This site on a focadhesin-like protein from Neognathae poses a mixed chemical problem. Its helices expose hydrophobic side chains among polar ones, while a neighbouring loop presents a glutamate and backbone groups that need hydrogen-bond partners once water is displaced. The binder is a 126-residue nanobody. All structures and binding effects here are computed judgements of a predicted interface, not measurements.

Target sequence: MLGSMPKLRAITLRLMTSLWERQDRIYPELQKYLVMSDTPSLSVDKDAQWEKLIAKAACIRDICRKRPYQHGADMLAAISQVLNECTKPDQASPAAIVLEGLRALCEAEVVSI

Starting nanobody: QVQLQESGGGLVAAGGSLRLSCAASGNTFGINRMGWYRQAPGKERELVASISRRGITYYADSVKGRFTISRDNAKNTVYLAMASLKPEDTAVYYCAASRFKLDFGGYLKLVQGWYWGQGTQVTVSS

Modelled complex:
Amino acid sequence: MLGSMPKLRAITLRLMTSLWERQDRIYPELQKYLVMSDTPSLSVDKDAQWEKLIAKAACIRDICRKRPYQHGADMLAAISQVLNECTKPDQASPAAIVLEGLRALCEAEVVSI
Amino acid sequence: QVQLQESGGGLVAAGGSLRLSCAASGNTFGINRMGWYRQAPGKERELVASISRRGITYYADSVKGRFTISRDNAKNTVYLAMASLKPEDTAVYYCAASRFKLDFGGYLKLVQGWYWGQGTQVTVSS
Repeated sequence: MLGSMPKLRAITLRLMTSLWERQDRIYPELQKYLVMSDTPSLSVDKDAQWEKLIAKAACIRDICRKRPYQHGADMLAAISQVLNECTKPDQASPAAIVLEGLRALCEAEVVSI
Repeated sequence: QVQLQESGGGLVAAGGSLRLSCAASGNTFGINRMGWYRQAPGKERELVASISRRGITYYADSVKGRFTISRDNAKNTVYLAMASLKPEDTAVYYCAASRFKLDFGGYLKLVQGWYWGQGTQVTVSS
């Protein structure tokens, strides 16, 4: 259900990210929600899809910055997925946000170039 | 393939010390972080400490000030010096090595791999 409701998913991701910042113990649930595939909706709401992508990108960046050693490796696939989904000019902000996360992982030497 | 061989576990009294070693062999090119995870009975595996090729360290809060990780890049070996050991440090300790690399050939592509040792038991008696 949440996968087909991008505006609700965006709000949920922002809430879960905030809760995770207080309590790392919810990370397994956050990670499951973060990687959940979208279900096609009956209508395309470009603003809601963009809000979802931004919330997803911000969550990934925050995990990479705060817990790079614990969860950073899990984020590599999610970063790649967001970057592959950002193929349109109006999706540049989510790409920039996840690249900040990738930078944090490179600085922590979780990943090499 | 990369093989990880741990050594140095055992039984020690509370307040004592142990030094774990883990040697990586095989195709070790591109390993960027090595470290130690532990798993106590009935608990999830947790990251204890890790160190990058260039010496960037991480320590779990529960071991800061008591454990020291170090790395000999020429020997592809990581060490965990454990001091002031407590009964709650009792666990199987697993060496881990990671190779995560970005490949920019045509796409942003993540090449990733985890390598694990078989584990070494550390038991701290009161």

Numbering is sequential along each chain, with no antibody scheme. At the start, CDR1 and CDR2 meet target Y69, Q70 and A108 to V110, while CDR3 covers target A73, L76, L102 and V111 to I113. Every change is made to the binder, on the best design so far, called the baseline.

## Candidate 1: S52→D

The predicted verdict on S52→D is sharply reduced binding. Binder S52 hydrogen-bonds to target E109, and the variant has no reliable pose. Aspartate would put two negative charges together, a likely penalty.

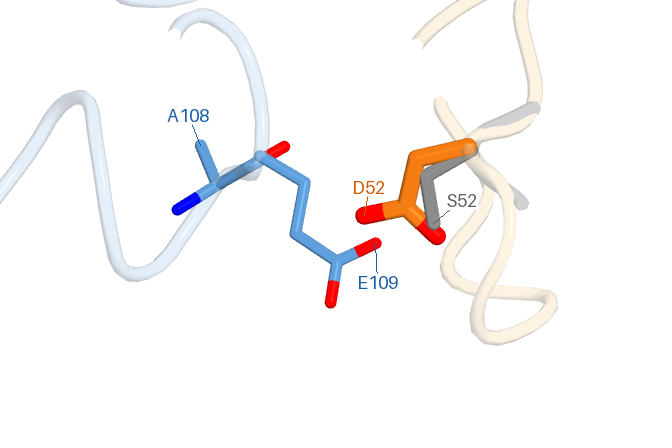
S52→D is overlaid on the baseline pose, with the old side chain gray, the new one orange, and target A108 and E109 blue. Each close-up shows one of several predicted models, with close polar atoms joined by dashes; a bond that most other predictions lack is treated as absent in the text.

## Candidate 2: S52→T

If S52→T is introduced, binding is expected to weaken greatly. Threonine keeps a hydroxyl for target E109, yet the complex cannot be placed confidently. Limited room around the serine could explain both this result and the last.

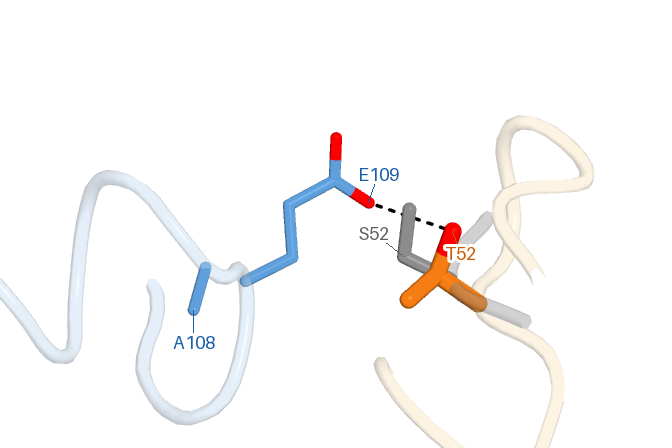
S52→T is shown beside target A108 and E109.

## Candidate 3: N32→D + Y58→L

Predicted affinity for N32→D + Y58→L is severely compromised. In the baseline, binder N32 hydrogen-bonds to the backbone of target V110, while binder Y58 lies against target Y69 and Q70 and hydrogen-bonds to the latter. No dependable pose emerges, and losing either the amide donor or the ring might be responsible.

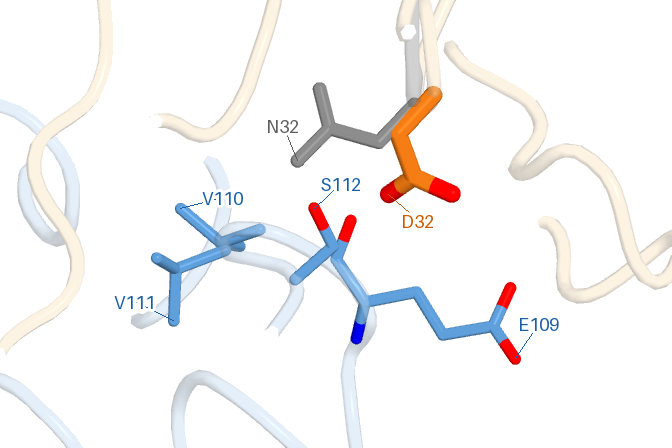
N32→D is overlaid on the baseline pose near target E109 to S112.

## Candidate 4: R33→F + S52→N

Between the baseline and R33→F + S52→N, the better predicted binder is the baseline, by far. Binder R33 rests against target Y69, E109 and V110 and hydrogen-bonds to the backbone of target A108. Phenylalanine cannot make that bond, and asparagine may crowd position 52, but the uncertain structure confirms neither idea.

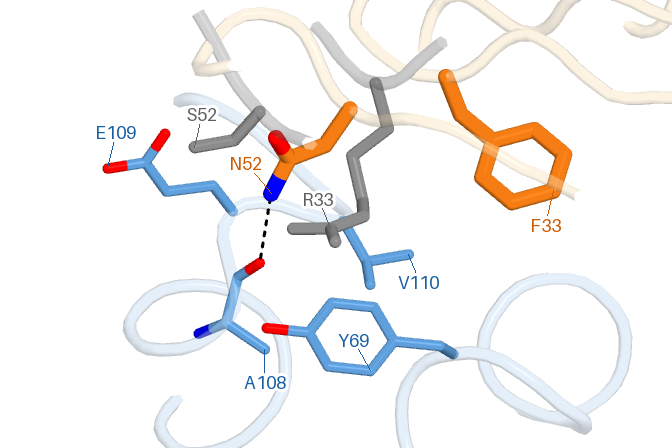
R33→F + S52→N is shown with target Y69 and A108 to V110.

## Candidate 5: K101→D

The computed verdict on K101→D is much weaker binding. Binder K101 only grazes target V111 and S112, and the variant has no trustworthy placement, so contacts do not explain the loss.

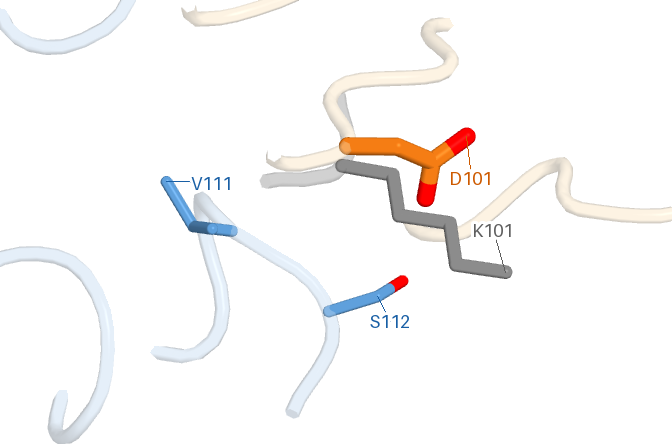
K101→D is shown beside target V111 and S112.

## Candidate 6: R33→V

With R33→V in the binder, predicted binding falls steeply. No convincing complex results. Valine cannot donate arginine's hydrogen bond to target A108 and probably lacks the reach to replace its packing.

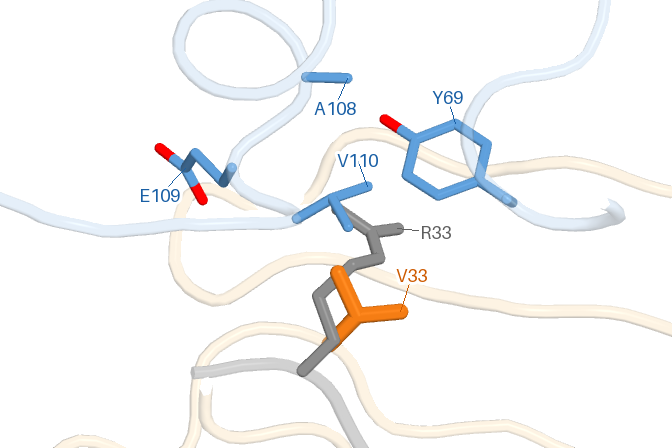
R33→V appears with target Y69 and A108 to V110.

## Candidate 7: S52→P + K101→D

Modelled affinity for S52→P + K101→D is heavily compromised. Proline removes the hydroxyl that bonds to target E109, and the pose is unresolved. Since K101→D is already unfavorable alone, proline's own effect is unknown.

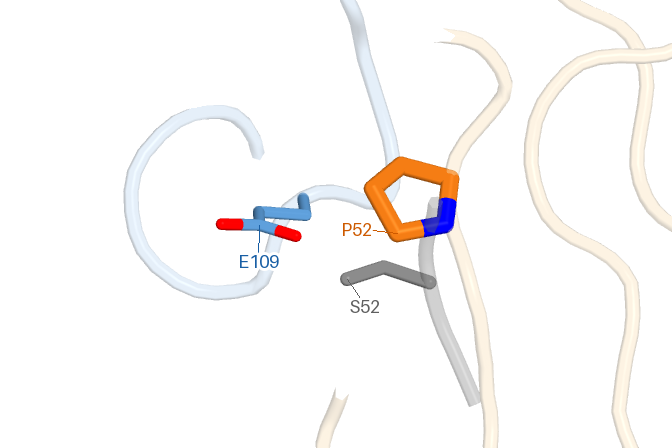
S52→P is shown next to target E109.

## Candidate 8: T57→L + Y58→K

Of the baseline and T57→L + Y58→K, the prediction strongly prefers the baseline. Binder T57 only brushes target Y69, whereas binder Y58 sets its ring against target Y69 and Q70. Losing that ring is a plausible cause, though the changes come together and yield no reliable geometry.

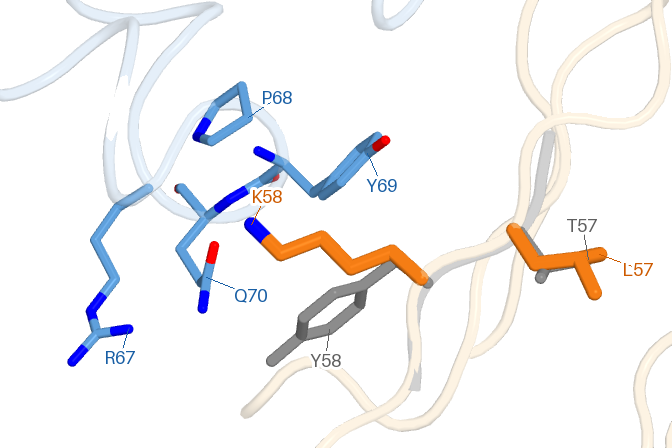
T57→L + Y58→K is overlaid on the baseline pose near target R67 to Y69 and Q70.

## Candidate 9: F100→L

The predicted verdict on F100→L is reduced binding. Like phenylalanine, leucine contacts target A73, L76 and V111 and forms a backbone-to-backbone hydrogen bond with target S112. The partners are the same, so they do not account for the decline.

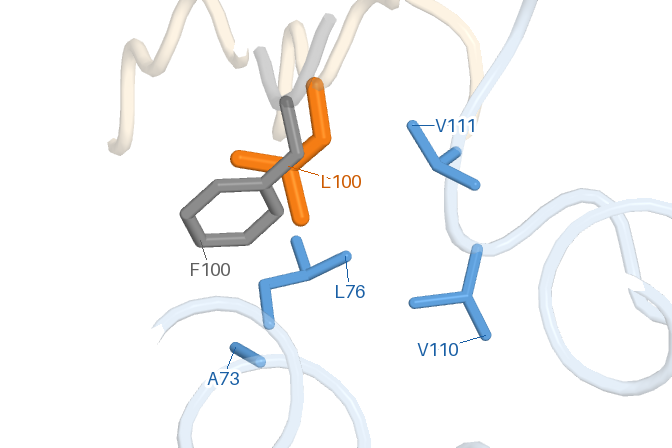
F100→L is shown among target A73, L76, V110 and V111.

## Candidate 10: S50→V

If S50→V is introduced, binding is expected to drop sharply. Binder S50 makes only marginal contact with target Y69, and the variant cannot be positioned reliably. A branched, nonpolar side chain may fit poorly here, but the contacts give no clear cause.

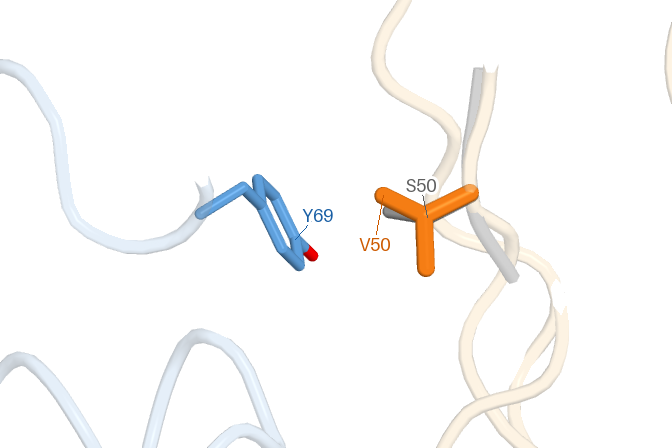
S50→V is shown beside target Y69.

## Candidate 11: N32→R

Computed affinity for N32→R is badly compromised. The baseline's asparagine bonds to the backbone of target V110, while the variant gives no credible pose. Together with the aspartate candidate, this suggests that a compact, neutral amide suits the position.

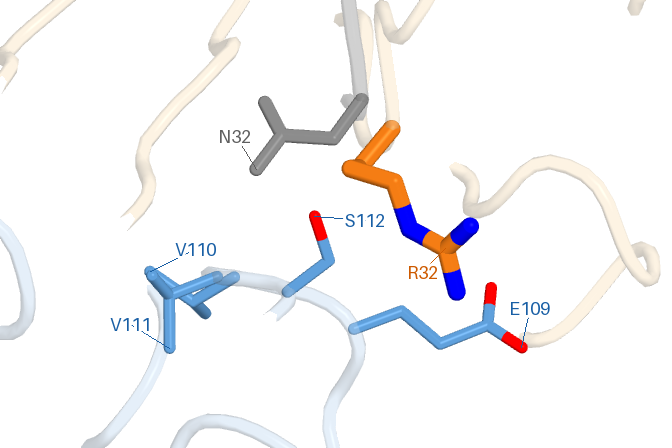
N32→R appears alongside target E109 to S112.

## Candidate 12: S52→D + I56→A

Between the baseline and S52→D + I56→A, the baseline is predicted to bind far better. Both original residues touch target E109, and the new arrangement is uncertain. Trimming binder I56 does not rescue the aspartate, which is costly on its own.

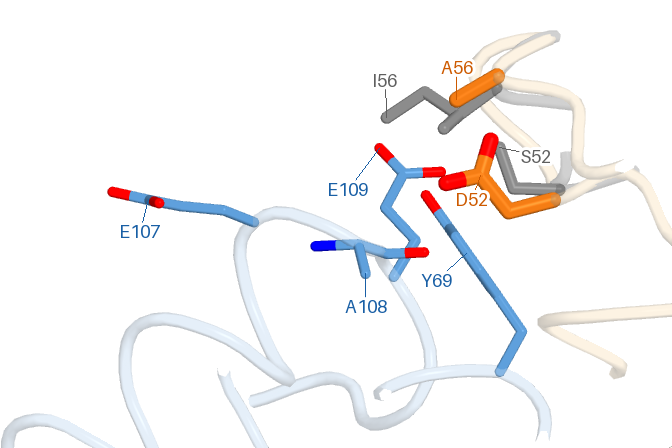
S52→D + I56→A is overlaid on the baseline pose with target Y69 and E107 to E109.

## Candidate 13: R33→I + L102→M

The modelled verdict on R33→I + L102→M is greatly reduced binding. Isoleucine gives up arginine's bond to target A108, while methionine replaces a leucine lying against target L102, V111 and I113. The model settles on no dependable complex, and this pair cannot separate the two effects.

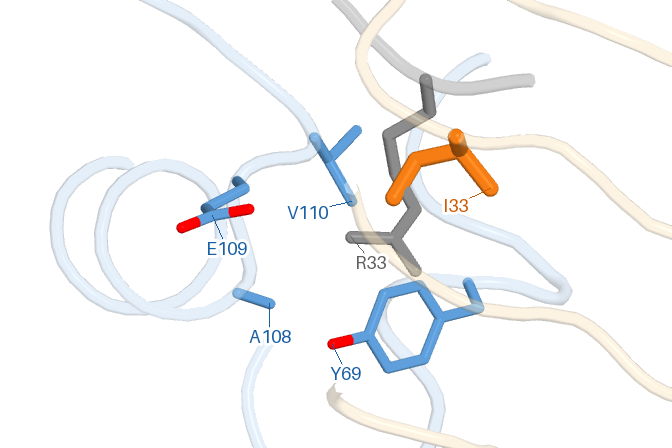
R33→I is shown with target Y69 and A108 to V110.

## Candidate 14: R33→G

With R33→G introduced, binding is predicted to weaken drastically. Glycine removes the whole side chain that meets target Y69 and A108 to V110, and no firm pose remains. Every replacement tried here is consistent with a need for arginine's length and hydrogen-bonding tip. The starting design is still the baseline.

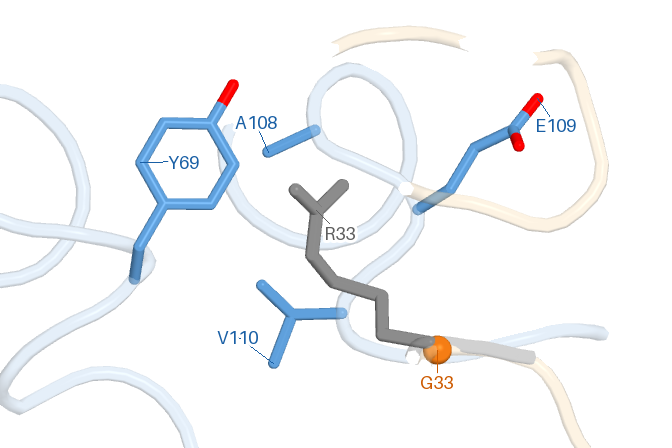
R33→G is overlaid on the baseline pose near target Y69 and A108 to V110.

## Candidate 15: I56→K

Predicted affinity for I56→K is improved. Isoleucine touches target E109, whereas lysine reaches both target A108 and E109. A flexible, positive side chain plausibly suits a stretch containing target E107 and E109, although no salt bridge from the lysine is modelled. K56 joins the baseline.

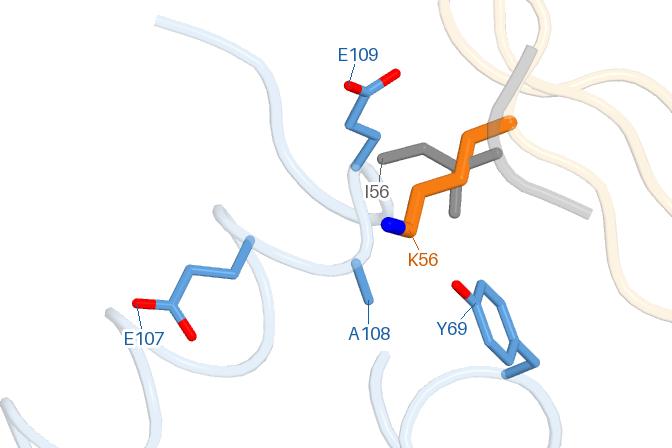
I56→K is shown with target Y69 and E107 to E109.

## Candidate 16: F100→L

Of the new baseline and its F100→L variant, neither is predicted to bind clearly better. Leucine again keeps the contacts with target A73, L76, V111 and S112. These do not explain why the same change is costly before K56 and roughly neutral after it. The baseline keeps F100.

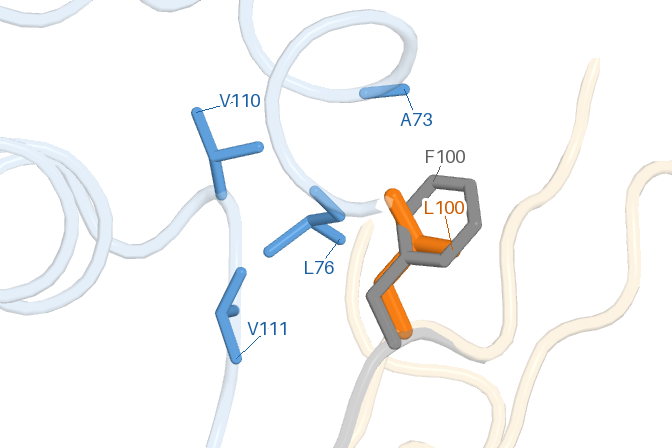
F100→L appears among target A73, L76, V110 and V111.

## Candidate 17: L102→M

The computed verdict on binder L102→M is improved binding. Methionine keeps the contact with target L102 and the backbone bond to target S112, and trades target V111 for L76 and I79. Its unbranched chain probably reaches the hydrophobic helix surface more easily.

Elsewhere, binder F104, L108 and L110 gain contacts with target L102, S80 and A77, respectively. The result points to R33→I as the likelier problem in candidate 13, though that baseline lacks K56. M102 is carried forward.

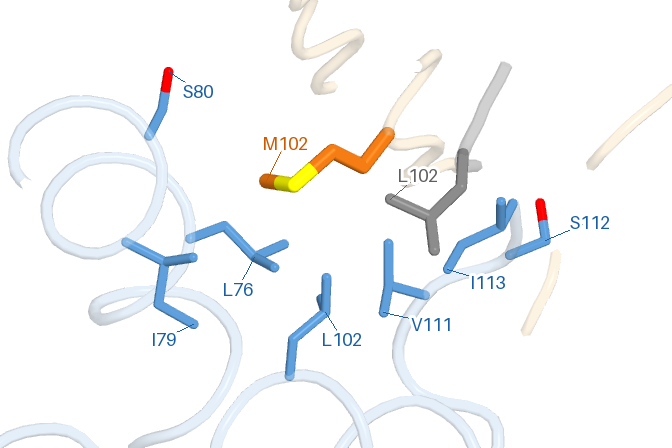
Binder L102→M is shown with target L76, I79, S80, L102 and V111 to I113.

## Candidate 18: Y58→F + L108→V

If Y58→F + L108→V is introduced, binding is expected to improve. Binder F58 loses the hydrogen bond to target Q70 but keeps a ring against target Y69 and Q70, suggesting that the hydroxyl is dispensable. Binder V108 retains leucine's contacts with target S80 and L83, and now also touches target N84 and hydrogen-bonds to it through its own backbone. The shorter side chain may let CDR3 settle closer to the helix.

Binder L47 and Y107 gain contacts with target Q70 and N84, respectively, and the backbone of binder F100 adds a hydrogen bond to target S112. Neither change is tested alone, so the credit belongs to the pair, and both are kept.

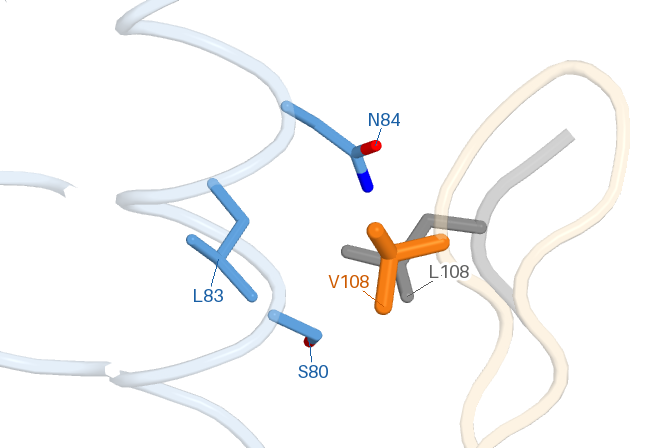
L108→V is shown beside target S80, L83 and N84.

## Final design

The best design carries I56→K + Y58→F + L102→M + L108→V and is predicted to bind far better than the start.

Final nanobody: QVQLQESGGGLVAAGGSLRLSCAASGNTFGINRMGWYRQAPGKERELVASISRRGKTFYADSVKGRFTISRDNAKNTVYLAMASLKPEDTAVYYCAASRFKMDFGGYVKLVQGWYWGQGTQVTVSS

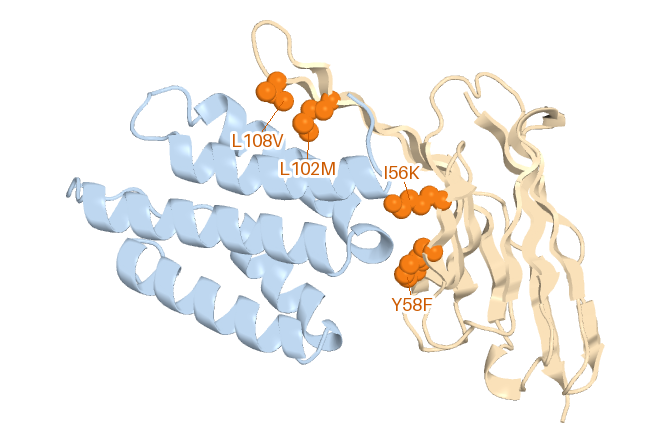
The whole final complex shows the target in pale blue and the binder in pale orange, with the changed side chains as orange spheres.

## What this target wants

Around target E107 to V110, the predictions favor closely fitted polar and positive side chains. On the binder these are an amide at N32, a long hydrogen-bond donor at R33, a small hydroxyl at S52 and a lysine at 56, which in the final model bonds to the backbone of target E107. Binder R54 also contacts target E109 but is never varied. Against target Y69 and Q70, an aromatic ring at binder position 58 appears preferred.

Across the hydrophobic surface, the predictions favor a nonpolar CDR3 face with its backbone hydrogen-bonded to target S112. Binder F100, M102, F104, V108 and L110 supply that face. Methionine outperforms leucine at 102, while leucine at 100 at best matches phenylalanine.

The predictions argue against replacing binder R33, enlarging S52, or placing arginine at 32, valine at 50 or aspartate at 101. The last two show that a residue with little direct contact is not necessarily free to change.